Q: The target is the ChrR Cupin-like domain protein from Burkholderiaceae.

Target sequence: MQKSSNRETRSHYAIRQEDWRPLRIGDSHIPGYFWIPLSDDEDGAWSSYWMKIEAGARGPVHRHGTTELLVVHEGVLSDSDGATFTAGDVLTYAAGSNHATSSDTGCVVLVVARTGSTLAD

Starting minibinder sequence: SEEEIRELAKQLIALVEEFQSKLQAGELDPLEKRMMLEQIDNTPDKLLEEVQAEKKKKKGKKKGKKKN

A model of the two together, with the target as the first chain:
């Protein structure tokens, strides 16, 4: 039986607990939702951030202003239509779509959204 | 294909994790940051294209309707 070696599979970086910031819609924080900004609309054609949903958290229905992709990195993401997604799954949402997310077990998701601004050439 | 989507997703995660690591370590000047963001930007475009192509394949397969 082959045992795993941590030296060969160890990542040289990790998302740290202190990096997570409470996620807001407007002036209100969404309980159990956290994020880590990575890039914004001034940095390129896509903006990105990590999002964490704690176990048992449910988010509000919201509308996407631009096309968004969600890539599930860890755990299980639930969408308001009842579908669930796990690590490696990709969700796409068209501009103008509405949904709510939740997670019974908790999850970490990369959120990638089309920016409303263009970088010069 | 679903396999290509999954591979692109892995690539995007890896690029983002490398970017985050270098950003946190202070290892990116403005030019390097722009170069990495361009690499990251290319992957979402390809991923969206592949997901939309896969949706067309599945929608086409379900379109075998039985109307007389």
């Amino acid at each position: 039986m082959q045992k795993s070696s941590n030296r060969e599979t160890r990542s040289h970086y990790a998302i740290r607990q202190e990096d997570w910031r409470p996620l807001r819609i407007g002036d209100s924080h969404i309980p159990g939702y956290f994020w880590i900004p990575l890039s914004d609309d001034e940095d390129g054609a896509w903006s990105s951030y990590w999002m964490k949903i704690e176990a048992g958290a449910r988010g509000p229905v919201h509308r996407h202003g631009t096309t968004e992709l969600l890539v599930v990195h860890e755990g299980v993401l639930s969408d308001s239509d009842g579908a669930t997604f796990t690590a490696g799954d990709v969700l796409t949402y068209a501009a103008g779509s509405n949904h709510a997310t939740s997670s019974d077990t908790g999850c970490v998701v990369l959120v990638v959204a089309r920016t409303g601004s263009t970088l010069a050439d | 294909s679903e396999e290509e989507i999954r591979e692109l997703a892995k690539q995007l995660i890896a690029l983002v994790e490398e970017f985050q690591s270098k950003l946190q370590a202070g290892e990116l000047d403005p030019l390097e940051k722009r170069m990495m963001l361009e690499q990251i930007d290319n992957t979402p475009d390809k991923l969206l294209e592949e997901v939309q192509a896969e949706k067309k394949k599945k929608k086409g397969k379900k379109k075998g309707k039985k109307k007389n």

A: None of these binders has been made or assayed, so all structures and binding effects are predictions.

Q: Is Asp45→His in the binder tolerated without loss of affinity?

A: No, predicted affinity falls sharply. Asp45, on the binder's second helix, hydrogen-bonds to target Trp46 and forms a salt bridge with target Arg114. With histidine, the binder cannot be placed reliably. The carboxylate probably suits these partners better than a mostly neutral ring does.

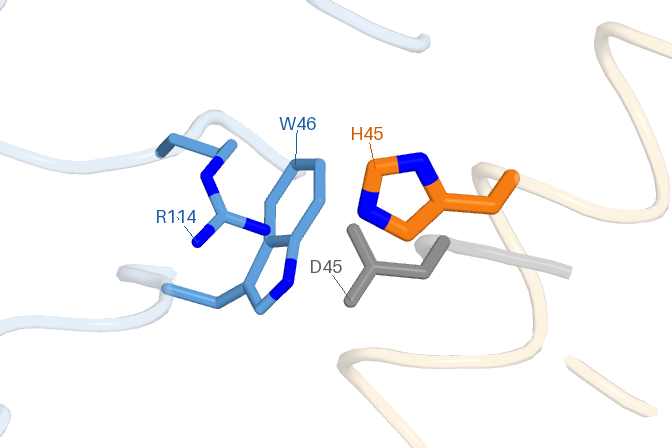
Asp45→His beside target Trp46 and Arg114, with the old side chain gray, the new one orange and target residues blue. Only one of the repeated predictions is pictured each time, with dashes for its possible hydrogen bonds; the text goes by what most predictions agree on, which may be fewer bonds.

Q: Relative to the starting design, is Gln20→Leu a tighter or a looser binder?

A: Far looser, by prediction. Gln20, on the first helix, rests against target Leu38 and hydrogen-bonds to target Trp50. Leucine cannot make that bond, which may matter in this sequence context, though no dependable bound structure emerges to confirm it.

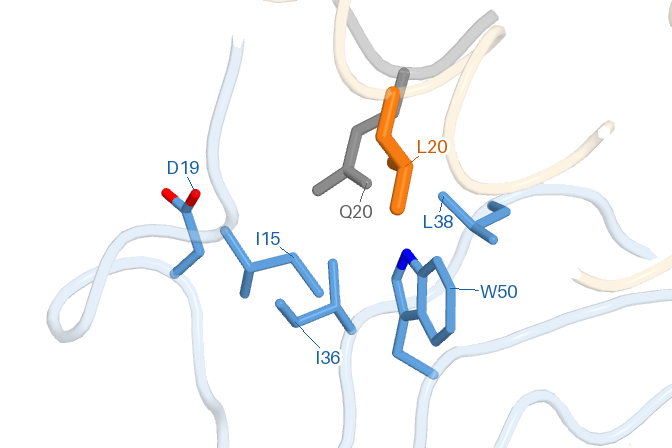
Gln20→Leu, overlaid on the earlier pose, near target Leu38 and Trp50.

Q: What would you expect from Arg6→Thr?

A: Expect much weaker binding. Arg6, on the first helix, only grazes target Gly88, yet the variant has no clear binding mode. The contacts do not explain so large an effect.

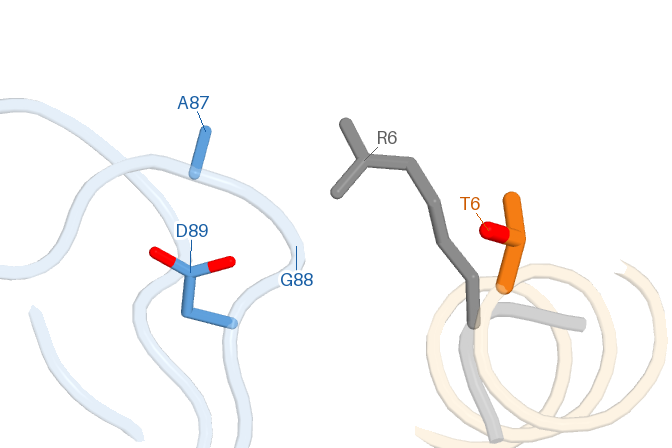
Arg6→Thr, overlaid on the earlier pose, near target Ala87, Gly88 and Asp89.

Q: Does Val16→Asn/Gln24→Arg/Pro44→Ala reduce how well the binder holds the target?

A: No, the predicted hold becomes much firmer, and this is now the working design. On the first helix, Val16 lies against target Trp50 and Leu110, whereas Asn16 meets Leu38 and Leu110 and hydrogen-bonds to target Ser48. Arg24 turns glutamine's hydrogen bond with target Asp19 into a salt bridge and bonds to the backbone of target Ala14, although it lies against the like-charged target Arg16.

On the second helix, Ala44 keeps proline's contact with target Trp46 but loses Val112. Nearby, binder Glu17 and Gln20 gain contact with target Ala14. Better polar pairing and removal of a helix-straining proline could both help, but no single change can take the credit.

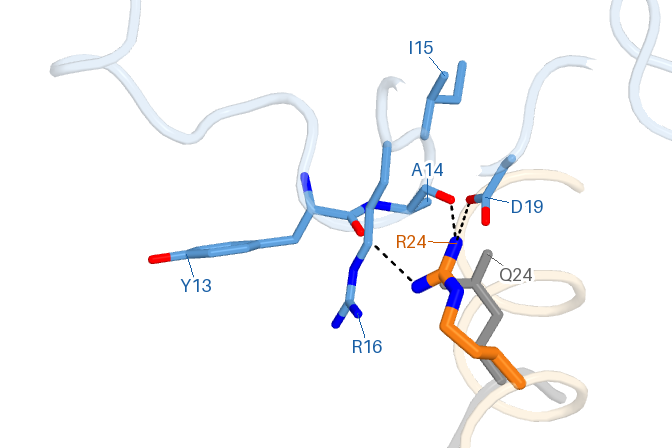
Gln24→Arg with target Ala14, Arg16 and Asp19.

Q: Can the working design take Leu37→Asn without losing affinity?

A: No, computed affinity drops steeply. Leu37, on the second helix, leans on target Asp43, and the asparagine variant finds no convincing fit. A shorter, polar side chain may cover that loop poorly or support the helix less well.

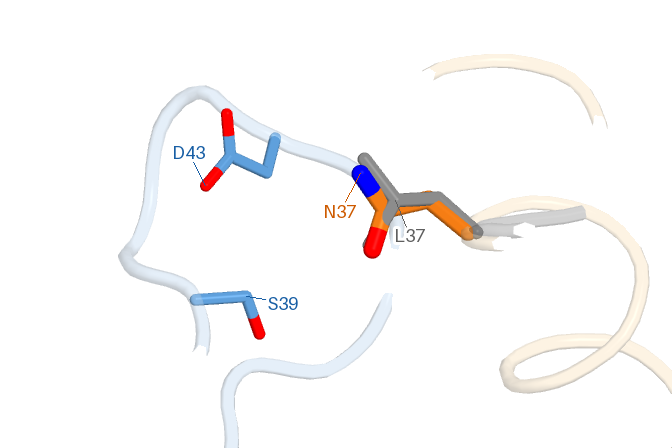
Leu37→Asn, overlaid on the earlier pose, near target Ser39 and Asp43.

Q: Is Leu12→Tyr/Asp41→Glu/Leu48→Ala tighter or looser than the working design?

A: Much looser in the prediction. Binder Leu12 contacts target Leu110 and Val112, binder Asp41 hydrogen-bonds to the backbone of target Ala45 and Trp46, and binder Leu48 covers target Trp46, Thr67 and Leu69. The variant's placement is uncertain, so added bulk at 12, longer reach at 41 and lost packing at 48 are all possible causes.

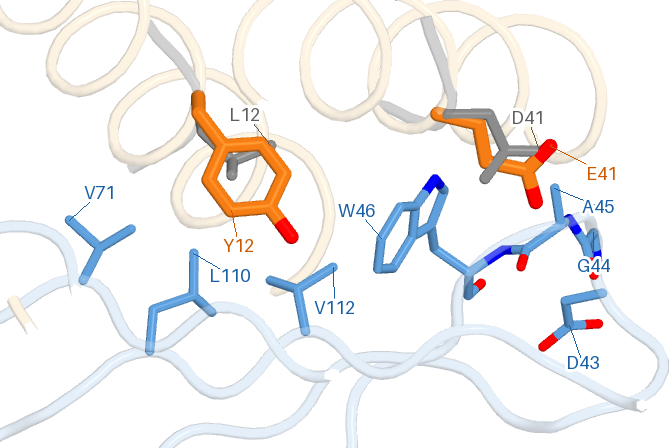
Leu12→Tyr/Asp41→Glu, overlaid on the earlier pose, near target Ala45, Trp46, Leu110 and Val112.

Q: What should happen with Glu17→Leu?

A: Expect stronger binding, so it joins the working design. Glu17, on the first helix, touches target Ala14 and Trp50 and hydrogen-bonds to His73. Leucine gives up the bond but keeps the packing and extends it to target Tyr13 and Ile15. Binder Glu18 and Ser21 also settle against Tyr13. This largely nonpolar patch seems to prefer a hydrocarbon to a charge.

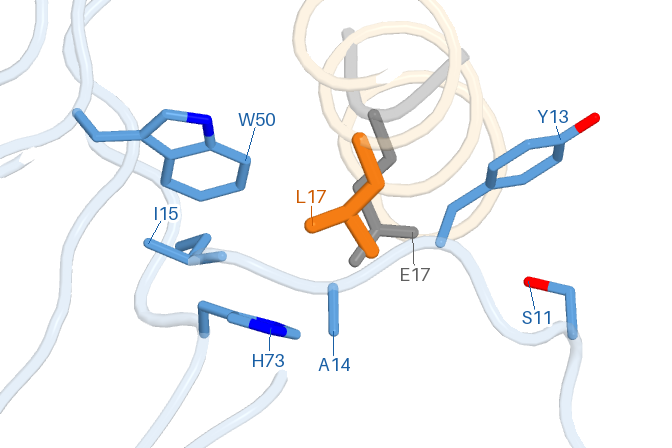
Glu17→Leu among target Tyr13, Ala14, Ile15, Trp50 and His73.

Q: Does Ala9→Leu/Leu12→Phe/Ile13→Gln weaken the hold?

A: Yes, the modelled hold is greatly reduced. On the first helix, Ala9 just brushes target Val71, Gly88 and Val90, Leu12 meets target Leu110, and Ile13 nestles among target Trp50, Val71, His73 and Leu110. No trustworthy complex emerges for the variant. Crowding or a polar amide in a greasy patch could be responsible.

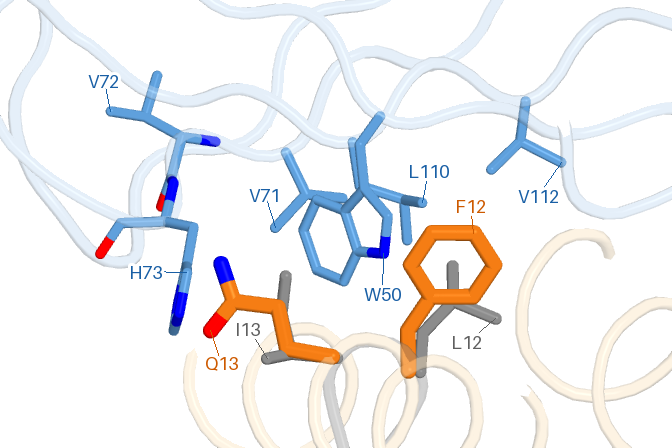
Leu12→Phe/Ile13→Gln, overlaid on the earlier pose, near target Trp50, Val71, His73 and Leu110.

Q: Is Leu48→Val tolerated?

A: No, predicted affinity declines. Leu48, on the second helix, reaches target Trp46, Thr67 and Leu69. Valine loses Thr67, and although binder Leu47 picks up target Leu69, that apparently does not make up for the shorter side chain.

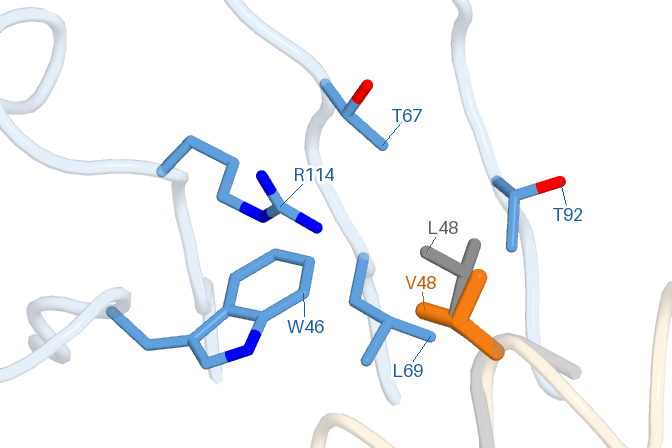
Leu48→Val with target Trp46, Thr67 and Leu69.

Q: On the present working design, does Gln20→Leu give a tighter or a looser binder?

A: Tighter, the prediction says, and the change is kept. Here Gln20 hydrogen-bonds to target Asp19 and Trp50 and touches Ile36 and Leu38. Leucine forfeits the bonds but fits against target Ile15, Asp19, Ile36 and Leu38, while binder Leu23 also gains Leu38.

The same change is strongly disfavored in the starting design. The changes since made at 16, 17, 24 and 44 presumably let nonpolar packing outweigh the lost bonds.

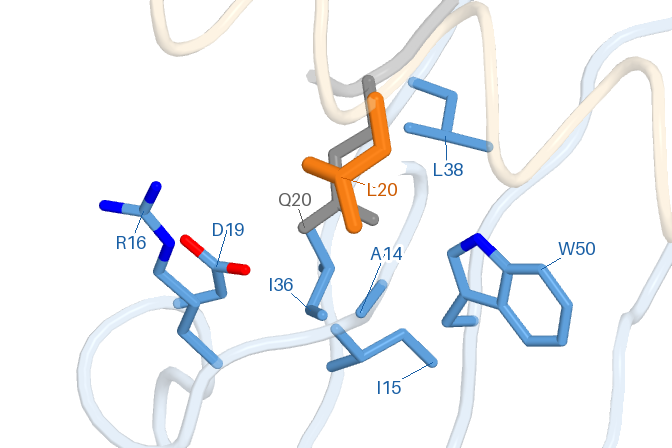
Gln20→Leu among target Ile15, Asp19, Ile36, Leu38 and Trp50.

Q: What would you expect of Ala9→Ile/Asp41→Met/Ala44→Met?

A: Expect far weaker binding. Ile9 now presses on target Val90 and Met44 adds target Val112. Met41, however, keeps only packing on target Trp46, without aspartate's backbone hydrogen bonds. Binder Asp45 also loses its bond to Trp46, despite gaining a salt bridge with target Arg114. The lost bonds are a plausible cause, though the changes are not separated.

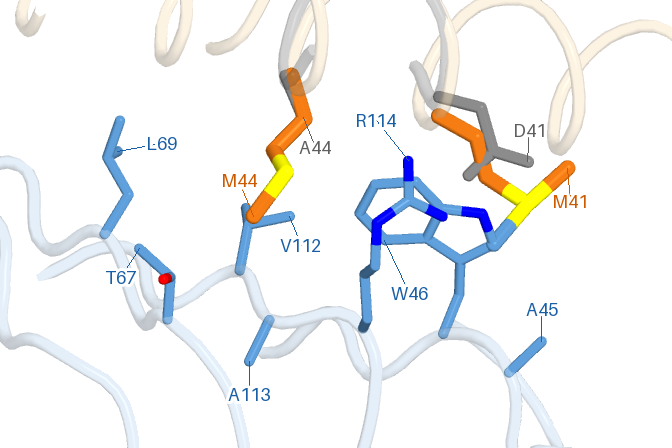
Asp41→Met/Ala44→Met with target Ala45, Trp46, Val112 and Arg114.

Q: Does Arg24→His loosen the binder's grip?

A: Yes, the computed grip is weaker. Histidine hydrogen-bonds to target Asp19, but lacks arginine's salt bridge there and its bond to the backbone of target Ala14. Binder Leu17, Leu20 and Leu23 each shed some packing too. Length and positive charge both seem useful here.

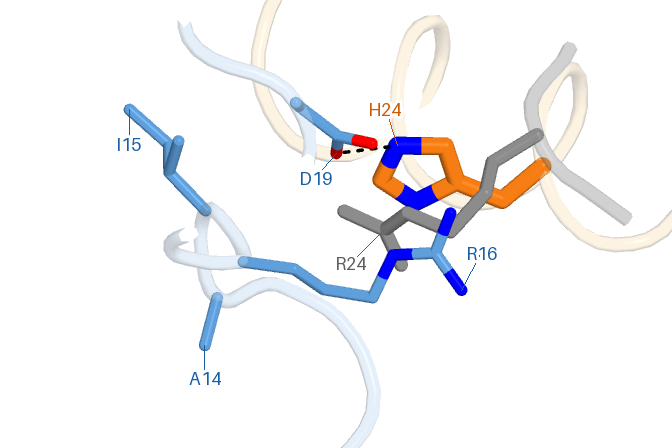
Arg24→His with target Ala14, Arg16 and Asp19.

Q: Is affinity preserved with Asn16→Tyr?

A: No, a large loss is predicted. Asn16 is tucked among target Leu38, Trp50 and Leu110, hydrogen-bonding to Ser48. The tyrosine variant has no well-defined position on the target, probably because the ring is too big for that space.

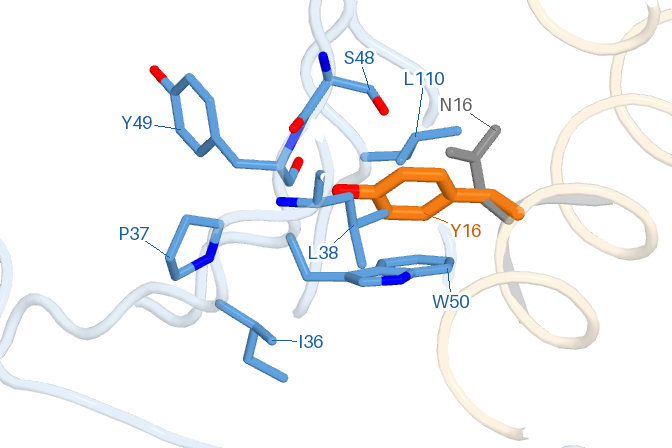
Asn16→Tyr, overlaid on the earlier pose, near target Leu38, Ser48, Trp50 and Leu110.

Q: Is Arg24→Gln/Asp41→Leu/Ala44→Phe a tighter or a looser binder?

A: Far looser, as modelled. Gln24 merely touches target Asp19, without the salt bridge. Leu41 lies against target Trp46 and Arg114 but cannot bond to the backbone, and Phe44 trades Trp46 for target Leu69, Val112, Ala113 and Arg114. Binder Asn16 also loses its bond to target Ser48. The added packing apparently cannot replace these polar links.

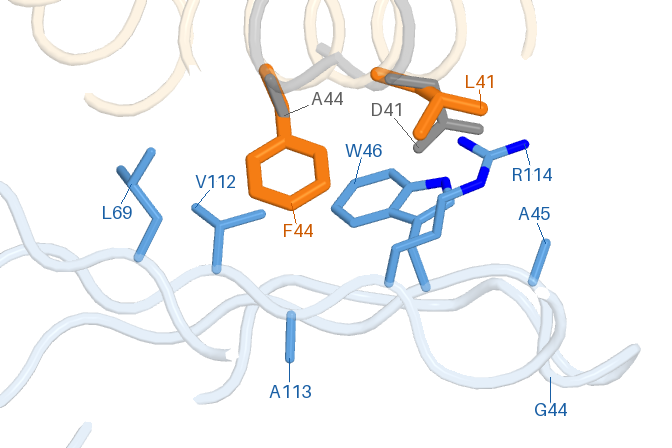
Asp41→Leu/Ala44→Phe with target Trp46, Leu69, Val112 and Arg114.

Q: What is the expectation for Leu12→Phe/Phe19→His/Leu37→Met?

A: Expect much weaker binding. Phe12 keeps target Leu110 and adds Val112, His19 stays on target Leu38, and Met37 keeps target Asp43 and adds Ser39. Binder Lys33 even gains a salt bridge with Asp43, so the contacts do not account for the result.

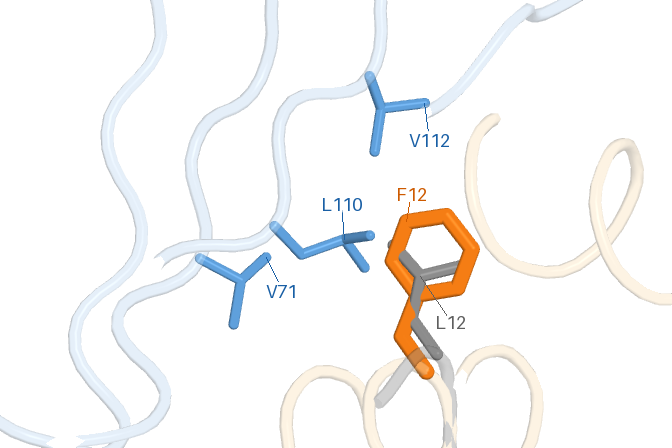
Leu12→Phe with target Val71, Leu110 and Val112.

Q: Does Leu12→Ile reduce the hold on the target?

A: Yes, the predicted hold is far weaker. Leu12 rests on target Leu110, while the isoleucine variant cannot be positioned with confidence. The side chains are equal in size, which suggests that shape matters: isoleucine branches next to the backbone and may sit awkwardly here.

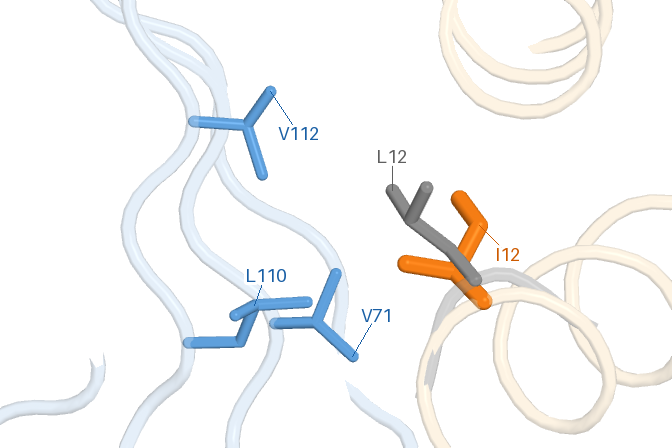
Leu12→Ile, overlaid on the earlier pose, near target Val71, Leu110 and Val112.

Q: With binder Leu20 in place, is Leu48→Val tolerated?

A: No, and the computed loss is large. Valine retains only target Trp46, giving up Thr67 and Leu69, and binder Asp41 slips away from target Gly44. Again valine seems too short to span the patch.

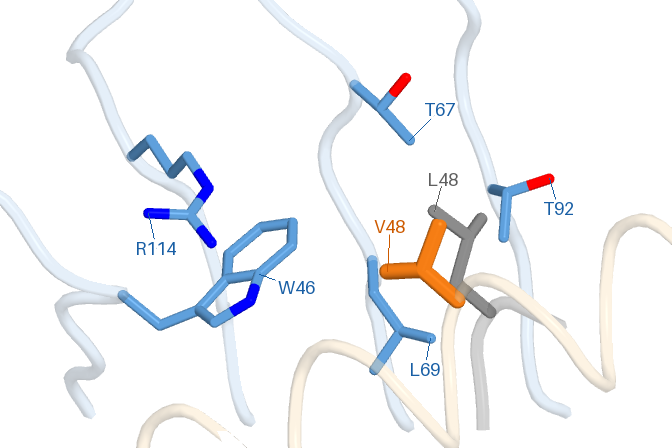
Leu48→Val beside target Trp46, Thr67 and Leu69.

Q: Which design is best overall?

A: The one carrying Val16→Asn/Glu17→Leu/Gln20→Leu/Gln24→Arg/Pro44→Ala. It is predicted to bind far better than the start, with a confidently modelled interface.

Final sequence: SEEEIRELAKQLIALNLEFLSKLRAGELDPLEKRMMLEQIDNTADKLLEEVQAEKKKKKGKKKGKKKN

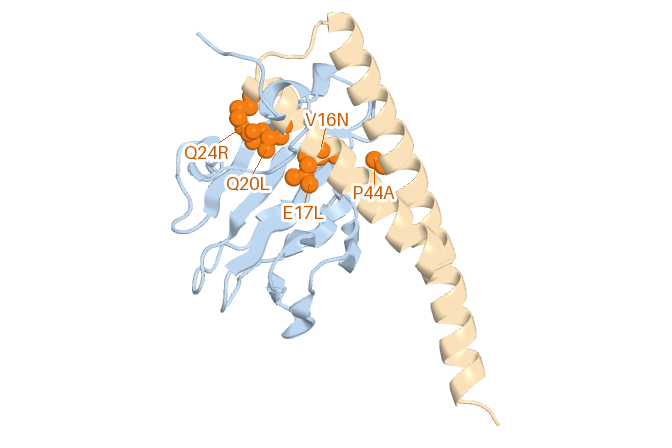
The whole final complex, with the target pale blue, the binder pale orange and side chains that differ from the start as orange spheres.

Q: What does this target want from a binder?

A: On the first helix, the predictions favor aliphatic side chains, Leu12, Ile13, Leu17 and Leu20, over the target surface around Ile15, Leu38, Trp50 and Leu110. Leucine at 20 helps only in the later sequence context. They also favor a compact residue at 16, where asparagine reaches target Ser48, and a long, positive arginine at 24 facing target Asp19.

On the second helix, they favor Leu37 against target Asp43, Asp41 and Asp45 hydrogen-bonding around target Trp46, a small Ala44, and Leu48 reaching target Thr67 and Leu69. The evidence for 41 and 44 comes only from combined changes.

They disfavor isoleucine at 12, tyrosine at 16, histidine at 24 or 45, asparagine at 37, valine at 48 and, for unclear reasons, threonine at 6. Designs that trade Asp41's backbone bonds for nonpolar bulk are also predicted to bind much more weakly, even when they gain packing elsewhere.